The target is an M67 family peptidase from Sphingosinicellaceae: MNGQIASCTIATVALESMQAHARSAAPLEACGLLLGHAGSIRAAISTKNVAPHPERSFEIDPAALLREHREARGHGEAVIGHYHSHPNGSLEPSKTDAARAVEDGQLWIIVSAAGVCAWQAVAGGALHGRFAPVELVVV

The starting design is a 91-residue minibinder: DEEEEEEEEEITREFRRAIRELIYYLASPSDDFKKNLKKIAKRLKSLLKKIGLGKYVKDIDELEKSIKTKSRDEIIDKFLDLLEEILEEKQ

Backbone model:
């Protein structure tokens, strides 16, 4: 499978950053970008949620997306996915998320009061035909 | 009116999606670089016209023409520069 992974390491500071962002943004959805390499998240960068209804949807600020891709490329890293929070507590991406997951291989991390779960966008994934679970290993 | 606001929100979402697709594609190039870039650029040009930024269509056309003569990294950098300019004006 095209770069499908079963697990991914995540730096403790990146995990803490995502959870802090989700708490501070509630009841709005938090979102941000994941930097590193395939299988290894070094950092999570918070971004502005520019969705018209941020209490129930997210949209990453395209200026932030562009900036983070340029910076990662300059450091020999990549933007490998994103995270967003579910104020309602769910840790699963929705059918709407599946319809939006057009980039194969990208990580989707969901943060809520119930915890943190990671998913990878893959063709034919078990969840909604689009997502496969990824085990996060905190380092 | 309410109908026009919904259409503008949809066009804005489509524009952001096109920008996102282009950025992700430029970060993960494939053997079909020219074909995928042409497809995304065509969609982006159409959306730019709809949001009043049609002046950038010519710049995108020139970047596409340079694919044959410039390195992939150079094309990527120039596209990212152009996208940054477009996003600054959109704000």
């Amino acid at each position: 499978m095209n770069g499908q992974i079963a697990s991914c390491t995540i730096a403790t500071v990146a995990l803490e950053s995502m959870q802090a962002h989700a708490r501070s943004a509630a009841p709005l959805e938090a979102c941000g970008l994941l930097l590193g390499h395939a299988g290894s998240i070094r950092a999570a960068i918070s971004t502005k949620n520019v969705a018209p209804h941020p209490e129930r949807s997210f949209e990453i600020d395209p200026a932030a997306l562009l900036r983070e891709h340029r910076e990662a490329r300059g450091h020999g890293e990549a933007v490998i996915g994103h995270y967003h929070s579910h104020p309602n507590g769910s840790l699963e991406p929705s059918k709407t998320d599946a319809a939006r997951a057009v980039e194969d291989g990208q990580l989707w991390i969901i943060v809520s009061a119930a915890g943190v779960c990671a998913w990878q966008a893959v063709a034919g994934g078990a969840l909604h035909g689009r997502f496969a679970p990824v085990e996060l290993v905190v380092v | 009116d309410e109908e026009e606001e919904e259409e503008e929100e949809e066009i804005t979402r489509e524009f952001r999606r096109a920008i996102r697709e282009l950025i992700y594609y430029l970060a993960s190039p494939s053997d079909d670089f020219k074909k995928n870039l042409k497809k995304i650029a065509k969609r982006l040009k159409s959306l730019l016209k709809k949001i009043g930024l049609g002046k950038y269509v010519k710049d995108i056309d020139e970047l596409e023409k340079s694919i044959k003569t410039k390195s992939r990294d150079e094309i990527i950098d120039k596209f990212l520069d152009l996208l940054e300019e477009i996003l600054e004006e959109k704000q």

The site centres on a target helix bearing nonpolar Pro62, Leu65 and Leu66, then His69, Arg70 and Arg73. The binder's first helix lies against it and reaches neighbouring target residues, including Val50 and Glu103. The binder's fourth helix covers target Leu66 and offers acidic side chains to the two arginines. All structures and binding outcomes here are computed predictions, untested by experiment.

Q: Binder Ser46, in the second helix, has no steady contact with the target. What does p.Ser46Ile do?

A: It is predicted to be neutral and is not kept. Isoleucine makes no lasting contact either, which probably explains the result.

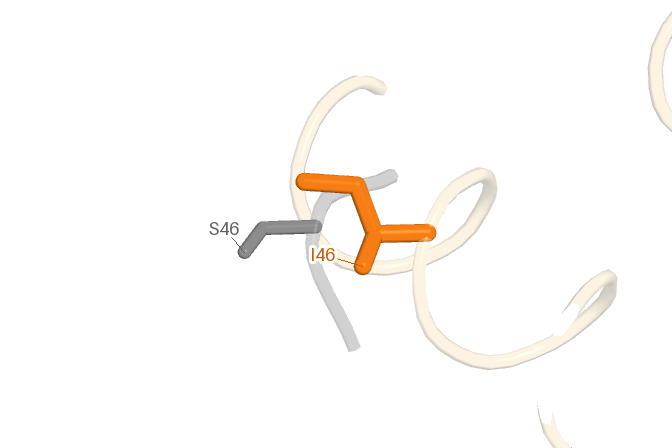
The p.Ser46Ile site has no target residue near enough to draw; close-ups show old side chains in gray, new ones in orange and target residues in blue. In every panel, a dashed line is a polar contact in that particular model; the text goes by what most predictions agree on, which may be fewer bonds.

Q: Binder Arg20 touches target Leu65 and pairs with Glu103, binder Asp73 pairs with target Arg73, and binder Leu80 rests on target Leu66 and Arg70. What follows from p.Arg20Val, p.Asp73Gln and p.Leu80Ile together?

A: Predicted affinity decreases, so the starting design stays. Val20 meets target Pro62 and Leu65, but both salt bridges disappear, and Gln73 and Ile80 only graze the target. A looser fourth helix may outweigh new contacts along the first, though the three effects cannot be separated.

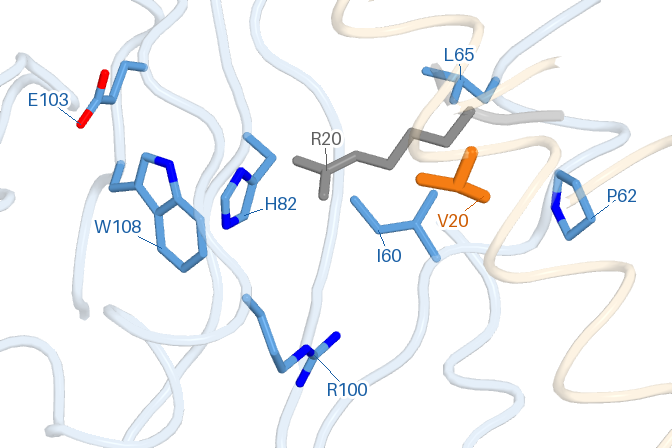
The p.Arg20Val site, with target residues including Pro62, Leu65 and Glu103.

Q: Binder Arg16 lies against target Val50 and Pro62, binder Leu83 brushes target Leu66, and binder Leu87 covers target Pro62 and Leu66. How do p.Arg16Gln, p.Leu83Pro and p.Leu87Ile fare?

A: They come out far behind in the prediction and are dropped. The binder cannot be placed reliably, leaving no contacts to interpret. Proline lacks the backbone hydrogen that helices rely on, so disruption of the fourth helix is a plausible but unisolated cause.

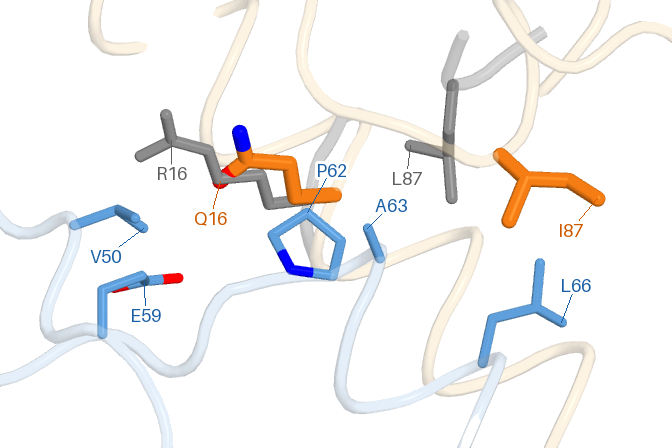
The p.Leu87Ile and p.Arg16Gln substitutions, overlaid on the earlier pose beside target Val50, Pro62 and Leu66.

Q: Consider binder Arg20 again, with its hold on target Leu65 and Glu103. What about p.Arg20Thr alone?

A: Predicted affinity is essentially unchanged, and arginine stays. Threonine loses the salt bridge and scarcely reaches Leu65, suggesting that this charge pair contributes little overall.

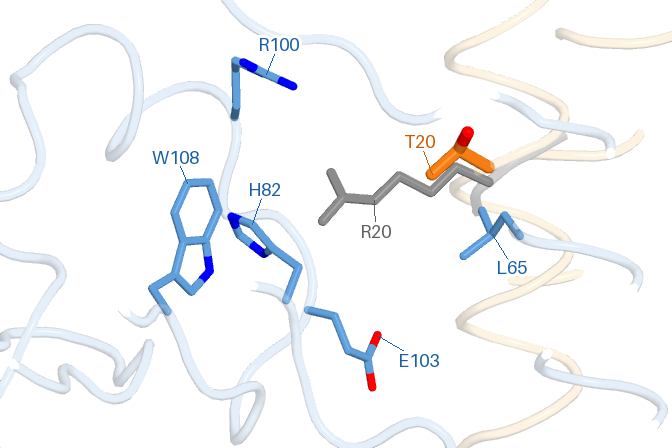
The p.Arg20Thr site, with target Leu65, Arg100 and Glu103.

Q: Binder Arg16 contacts target Val50 and Pro62 from the first helix. What happens with an aromatic ring there, p.Arg16Phe?

A: The prediction is a tie, and the substitution is set aside. Phe16 retains only Pro62, while binder Glu9 picks up target Pro52, perhaps an even trade.

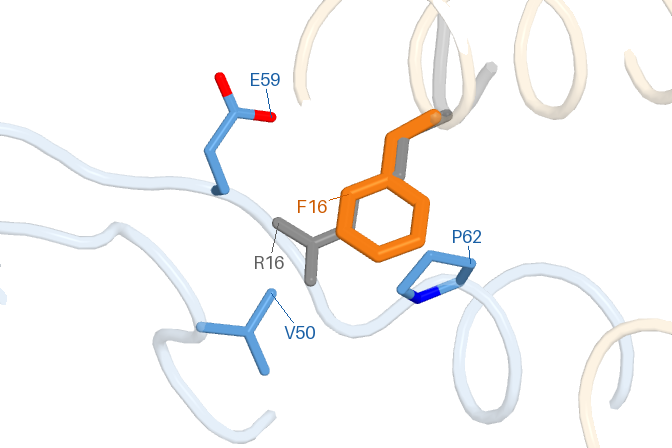
The p.Arg16Phe site, with target Val50, Glu59 and Pro62.

Q: In the fourth helix, binder Asp73 forms a salt bridge with target Arg73. What is the effect of p.Asp73Thr?

A: It is predicted to weaken binding and is rejected. Uncharged threonine hardly meets the arginine. Because this substitution stands alone, it suggests that this particular charge pair matters.

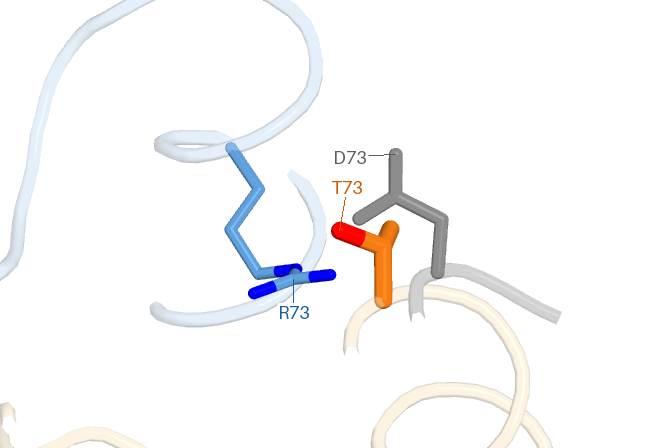
The p.Asp73Thr site beside target Arg73.

Q: Further along that helix, binder Leu80 sits against target Leu66 and Arg70. How does p.Leu80Phe compare?

A: Predicted affinity increases, and Phe80 enters the best design so far. It touches the same two residues, and binder Leu83 now settles against target Leu66. The larger ring probably fills the space between the helices more snugly, since arginine's hydrocarbon stem also offers a packing surface.

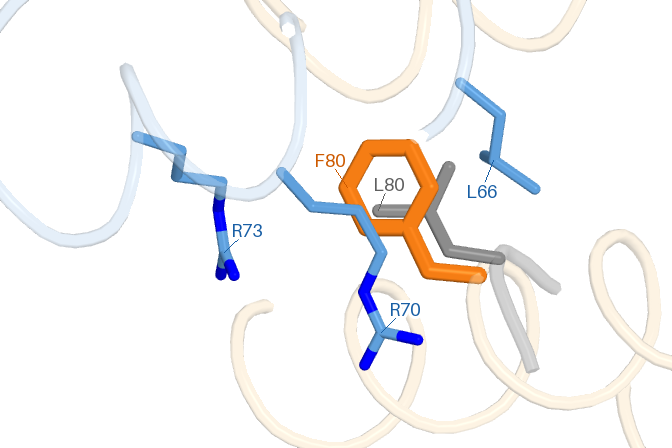
The p.Leu80Phe site, with target Leu66, Arg70 and Arg73.

Q: Binder Arg13, in the first helix, holds no consistent target contact. Does p.Arg13Asn matter?

A: It comes out level in the prediction and is not adopted. Asn13 also finds no partner. Elsewhere, binder Glu9 gains target Pro52 and binder Arg16 loses a salt bridge to target Glu59, shifts that may cancel.

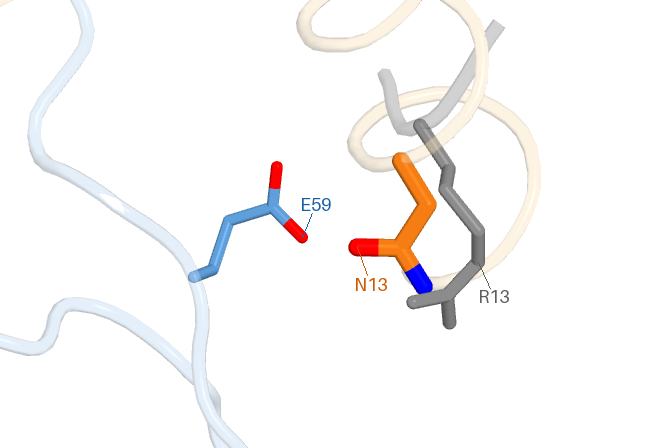
The p.Arg13Asn site beside target Glu59.

Q: In the best design so far, binder Glu9 has no regular partner on the target. What does reversing its charge, p.Glu9Lys, do?

A: Predicted binding hardly moves, so glutamate remains. Lysine is equally unengaged, and charge this early in the first helix seems unimportant.

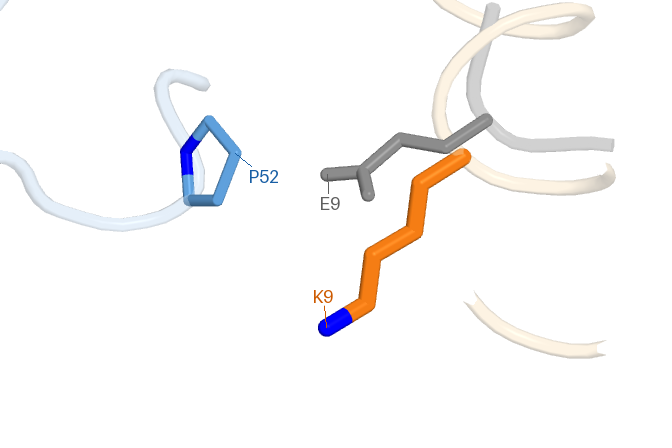
The p.Glu9Lys site beside target Pro52.

Q: Near the other end of that helix, binder Ala27 touches target His69. What comes of p.Ala27Met?

A: This step is predicted to strengthen binding and is carried forward. Met27 lies against target Arg73, which gains a hydrogen bond from the backbone of binder Asp73. Binder Arg16 adds packing and a hydrogen bond with target Val50, while binder Tyr24 and Glu84 lose packing against target Gln106 and Leu66, respectively. Methionine's longer reach may help hold Arg73 beside its acidic partners.

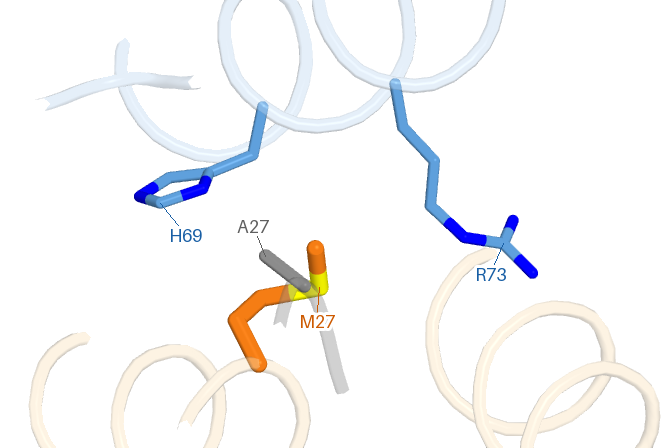
The p.Ala27Met site, with target His69 and Arg73.

Q: Binder Tyr25 skims target Val102, binder Phe80 now spans target Leu66, His69 and Arg70, and binder Leu83 also meets Leu66. What about p.Tyr25Phe, p.Phe80Leu and p.Leu83Phe?

A: The variant is far less likely to bind, by the model, and is discarded. Leu80 keeps a backbone hydrogen bond to target Arg70 but packs only against Leu66. Phe83 makes glancing contact, and Phe25 nothing steady. Despite some gains elsewhere, a ring at 83 apparently cannot replace one at 80, although the blame may be shared.

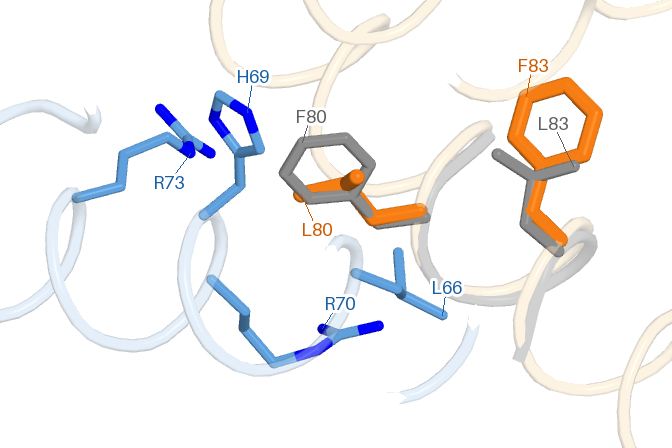
The p.Phe80Leu and p.Leu83Phe sites, with target Leu66, His69, Arg70 and Arg73.

Q: Binder Leu37, in the second helix, lies off the interface. How does p.Leu37Val fare?

A: It is predicted to be neutral, and leucine stays. Valine remains out of contact. A few contacts shift elsewhere, including a new salt bridge from binder Arg20 to target Glu59, without evident net effect.

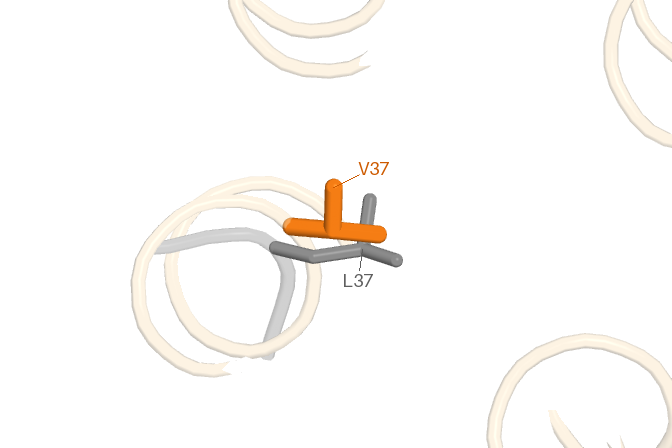
The p.Leu37Val site, with no target residue close enough to show.

Q: Binder Arg20 and Asp73 pair with target Glu103 and Arg73, respectively, and binder Glu21 brushes target Val102. What do p.Arg20Asp, p.Glu21Tyr and p.Asp73His bring?

A: Predicted affinity decreases sharply, and none is kept. Tyr21 lies against target Val102 and Glu103, but Asp20 puts a negative charge near that same glutamate, and His73 offers target Arg73 a hydrogen bond without a salt bridge. Hydrogen bonds to target Val50 and Arg70 also vanish. Repulsion and the lost acid at 73 are likely contributors.

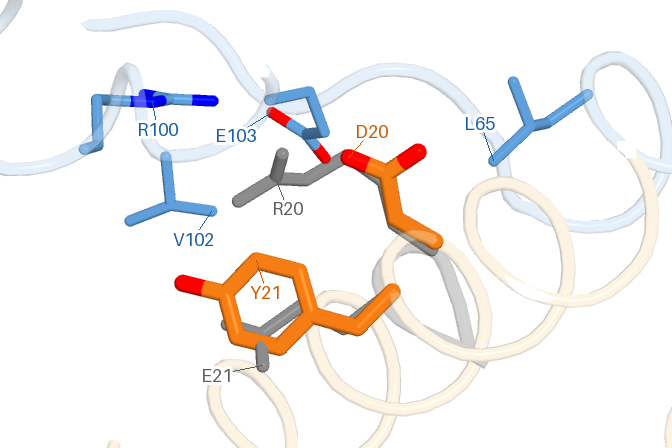
The p.Arg20Asp and p.Glu21Tyr sites, with target Leu65, Val102 and Glu103.

Q: Binder Arg16 touches target Val50, Glu59 and Pro62 and hydrogen-bonds to the Val50 backbone. Binder Asp1, at the chain's tip, and Ile75, in the fourth helix, have no steady target contacts. What results from p.Asp1Ser, p.Arg16Asn and p.Ile75Leu?

A: The trio comes out ahead in the prediction and joins the best design so far. Asn16 touches only Pro62, while Ser1 and Leu75 stay off the target. Binder Arg17 now pairs with target Glu59 and leans on target Arg100. A shorter residue at 16 may make room for its neighbour, but no single substitution can be credited.

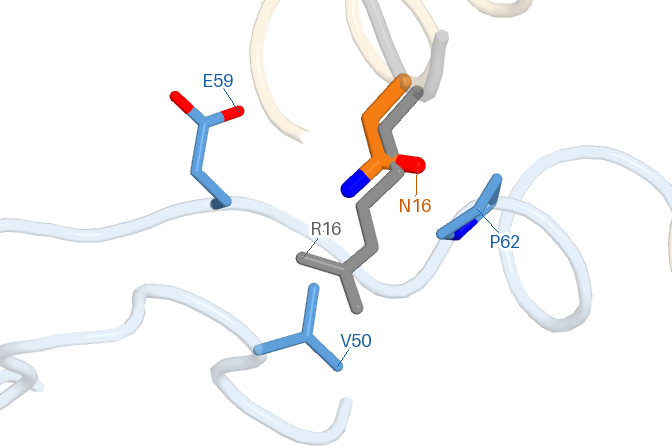
The p.Arg16Asn site, with target Val50, Glu59 and Pro62.

Q: Binder Arg20 still meets target Leu65 and Glu103, close to positively charged target Arg100. Binder Tyr24 contacts target Glu103, Gln106 and the Asp104 backbone, while binder Lys35 is outside the interface. What of p.Arg20Thr, p.Tyr24Leu and p.Lys35Asp?

A: Predicted affinity holds steady, and the set is left behind. Thr20 keeps Leu65, Leu24 keeps Glu103 and Gln106, and Asp35 has no partner. Binder Tyr25 and Ser28 gain contacts with target Val102 and Glu103, respectively, possibly offsetting the lost salt bridge and hydrogen bond.

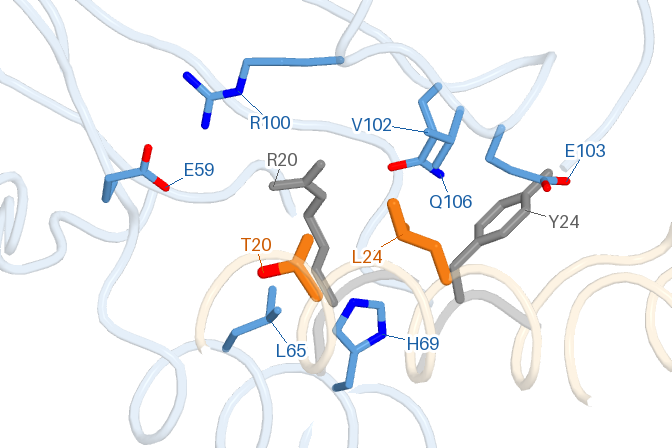
The p.Tyr24Leu and p.Arg20Thr sites, with target Leu65, Glu103 and Gln106.

Q: Binder Pro29 occupies a loop without lasting target contact. What does p.Pro29Asp change?

A: Very little, by the model, so proline stays. Aspartate does not engage the target either, which is probably why.

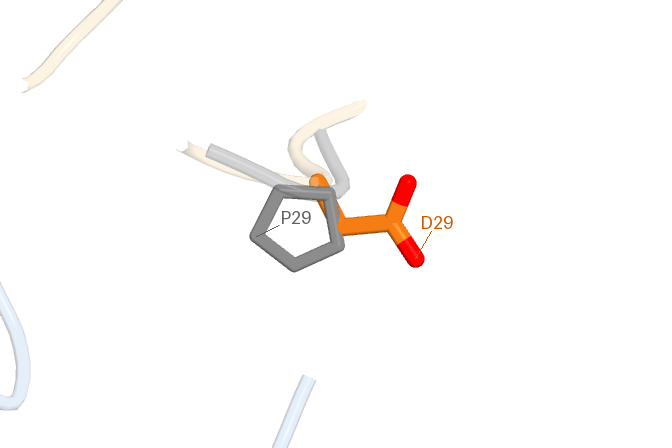
The p.Pro29Asp site, with no target residue within drawing range.

Q: Binder Arg20 sits by target Leu65, Arg100 and Glu103, whereas binder Arg43 and Ile51, in the second helix, lack stable target contacts. How do p.Arg20Thr, p.Arg43Lys and p.Ile51Leu compare?

A: They draw level in the prediction and are not retained. Thr20 rests on Leu65, the other two remain unengaged, and binder Ile19 loses target Pro62. Relief from repulsion by Arg100 may balance the lost attraction to Glu103.

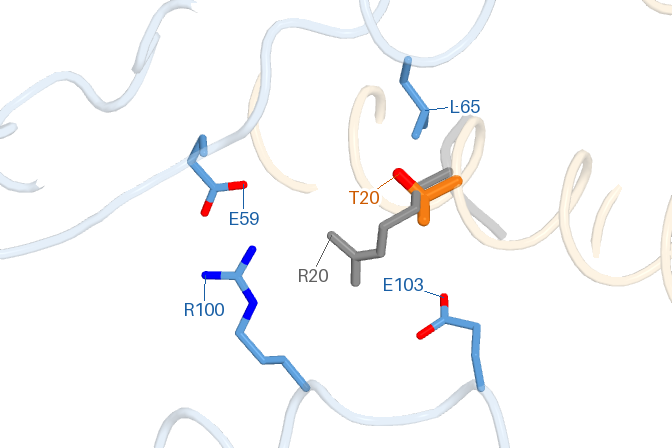
The p.Arg20Thr site, with target Glu59, Leu65, Arg100 and Glu103.

The best design overall carries p.Asp1Ser, p.Arg16Asn, p.Ala27Met, p.Ile75Leu and p.Leu80Phe. It comes out far ahead of the start in the prediction, with a confidently modelled interface.

Its sequence is: SEEEEEEEEEITREFNRAIRELIYYLMSPSDDFKKNLKKIAKRLKSLLKKIGLGKYVKDIDELEKSIKTKSRDELIDKFFDLLEEILEEKQ

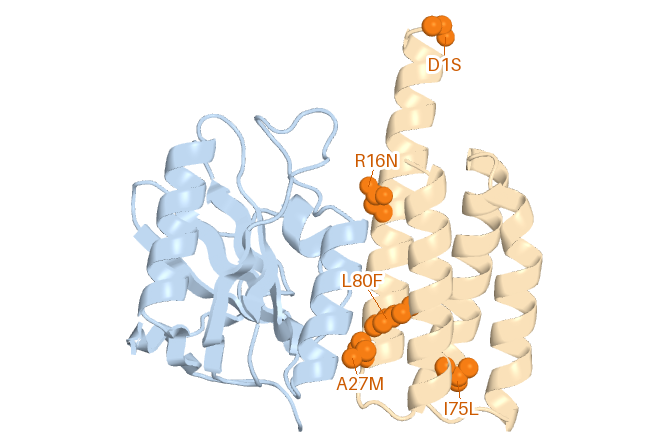
The whole final complex, with the target in pale blue, the binder in pale orange and side chains that differ from the start as orange spheres.

The predictions favor a binder that covers the target helix with nonpolar side chains and meets its arginines with acids. The clearest support is for an aromatic ring at binder position 80, over target Leu66, His69 and Arg70, and for methionine at 27 and aspartate at 73, both against target Arg73. Binder Asp77, Asp81 and Glu84 complete the charge pairing with the arginines, and binder Ile19, Ile23, Ile76, Leu83 and Leu87 supply further packing, though none of these is tested alone.

Toward the target's loops, the predictions are more permissive. Binder position 16 accepts arginine, phenylalanine or, alongside other substitutions, asparagine, with binder Arg17 then pairing with target Glu59. Position 20 accepts arginine or threonine, and 24 takes tyrosine or, in one combination, leucine. The predictions argue against removing the acid at binder position 73 and, less certainly because the evidence comes from combined substitutions, against an acid at 20, proline within the fourth helix, or moving the ring from 80 to 83.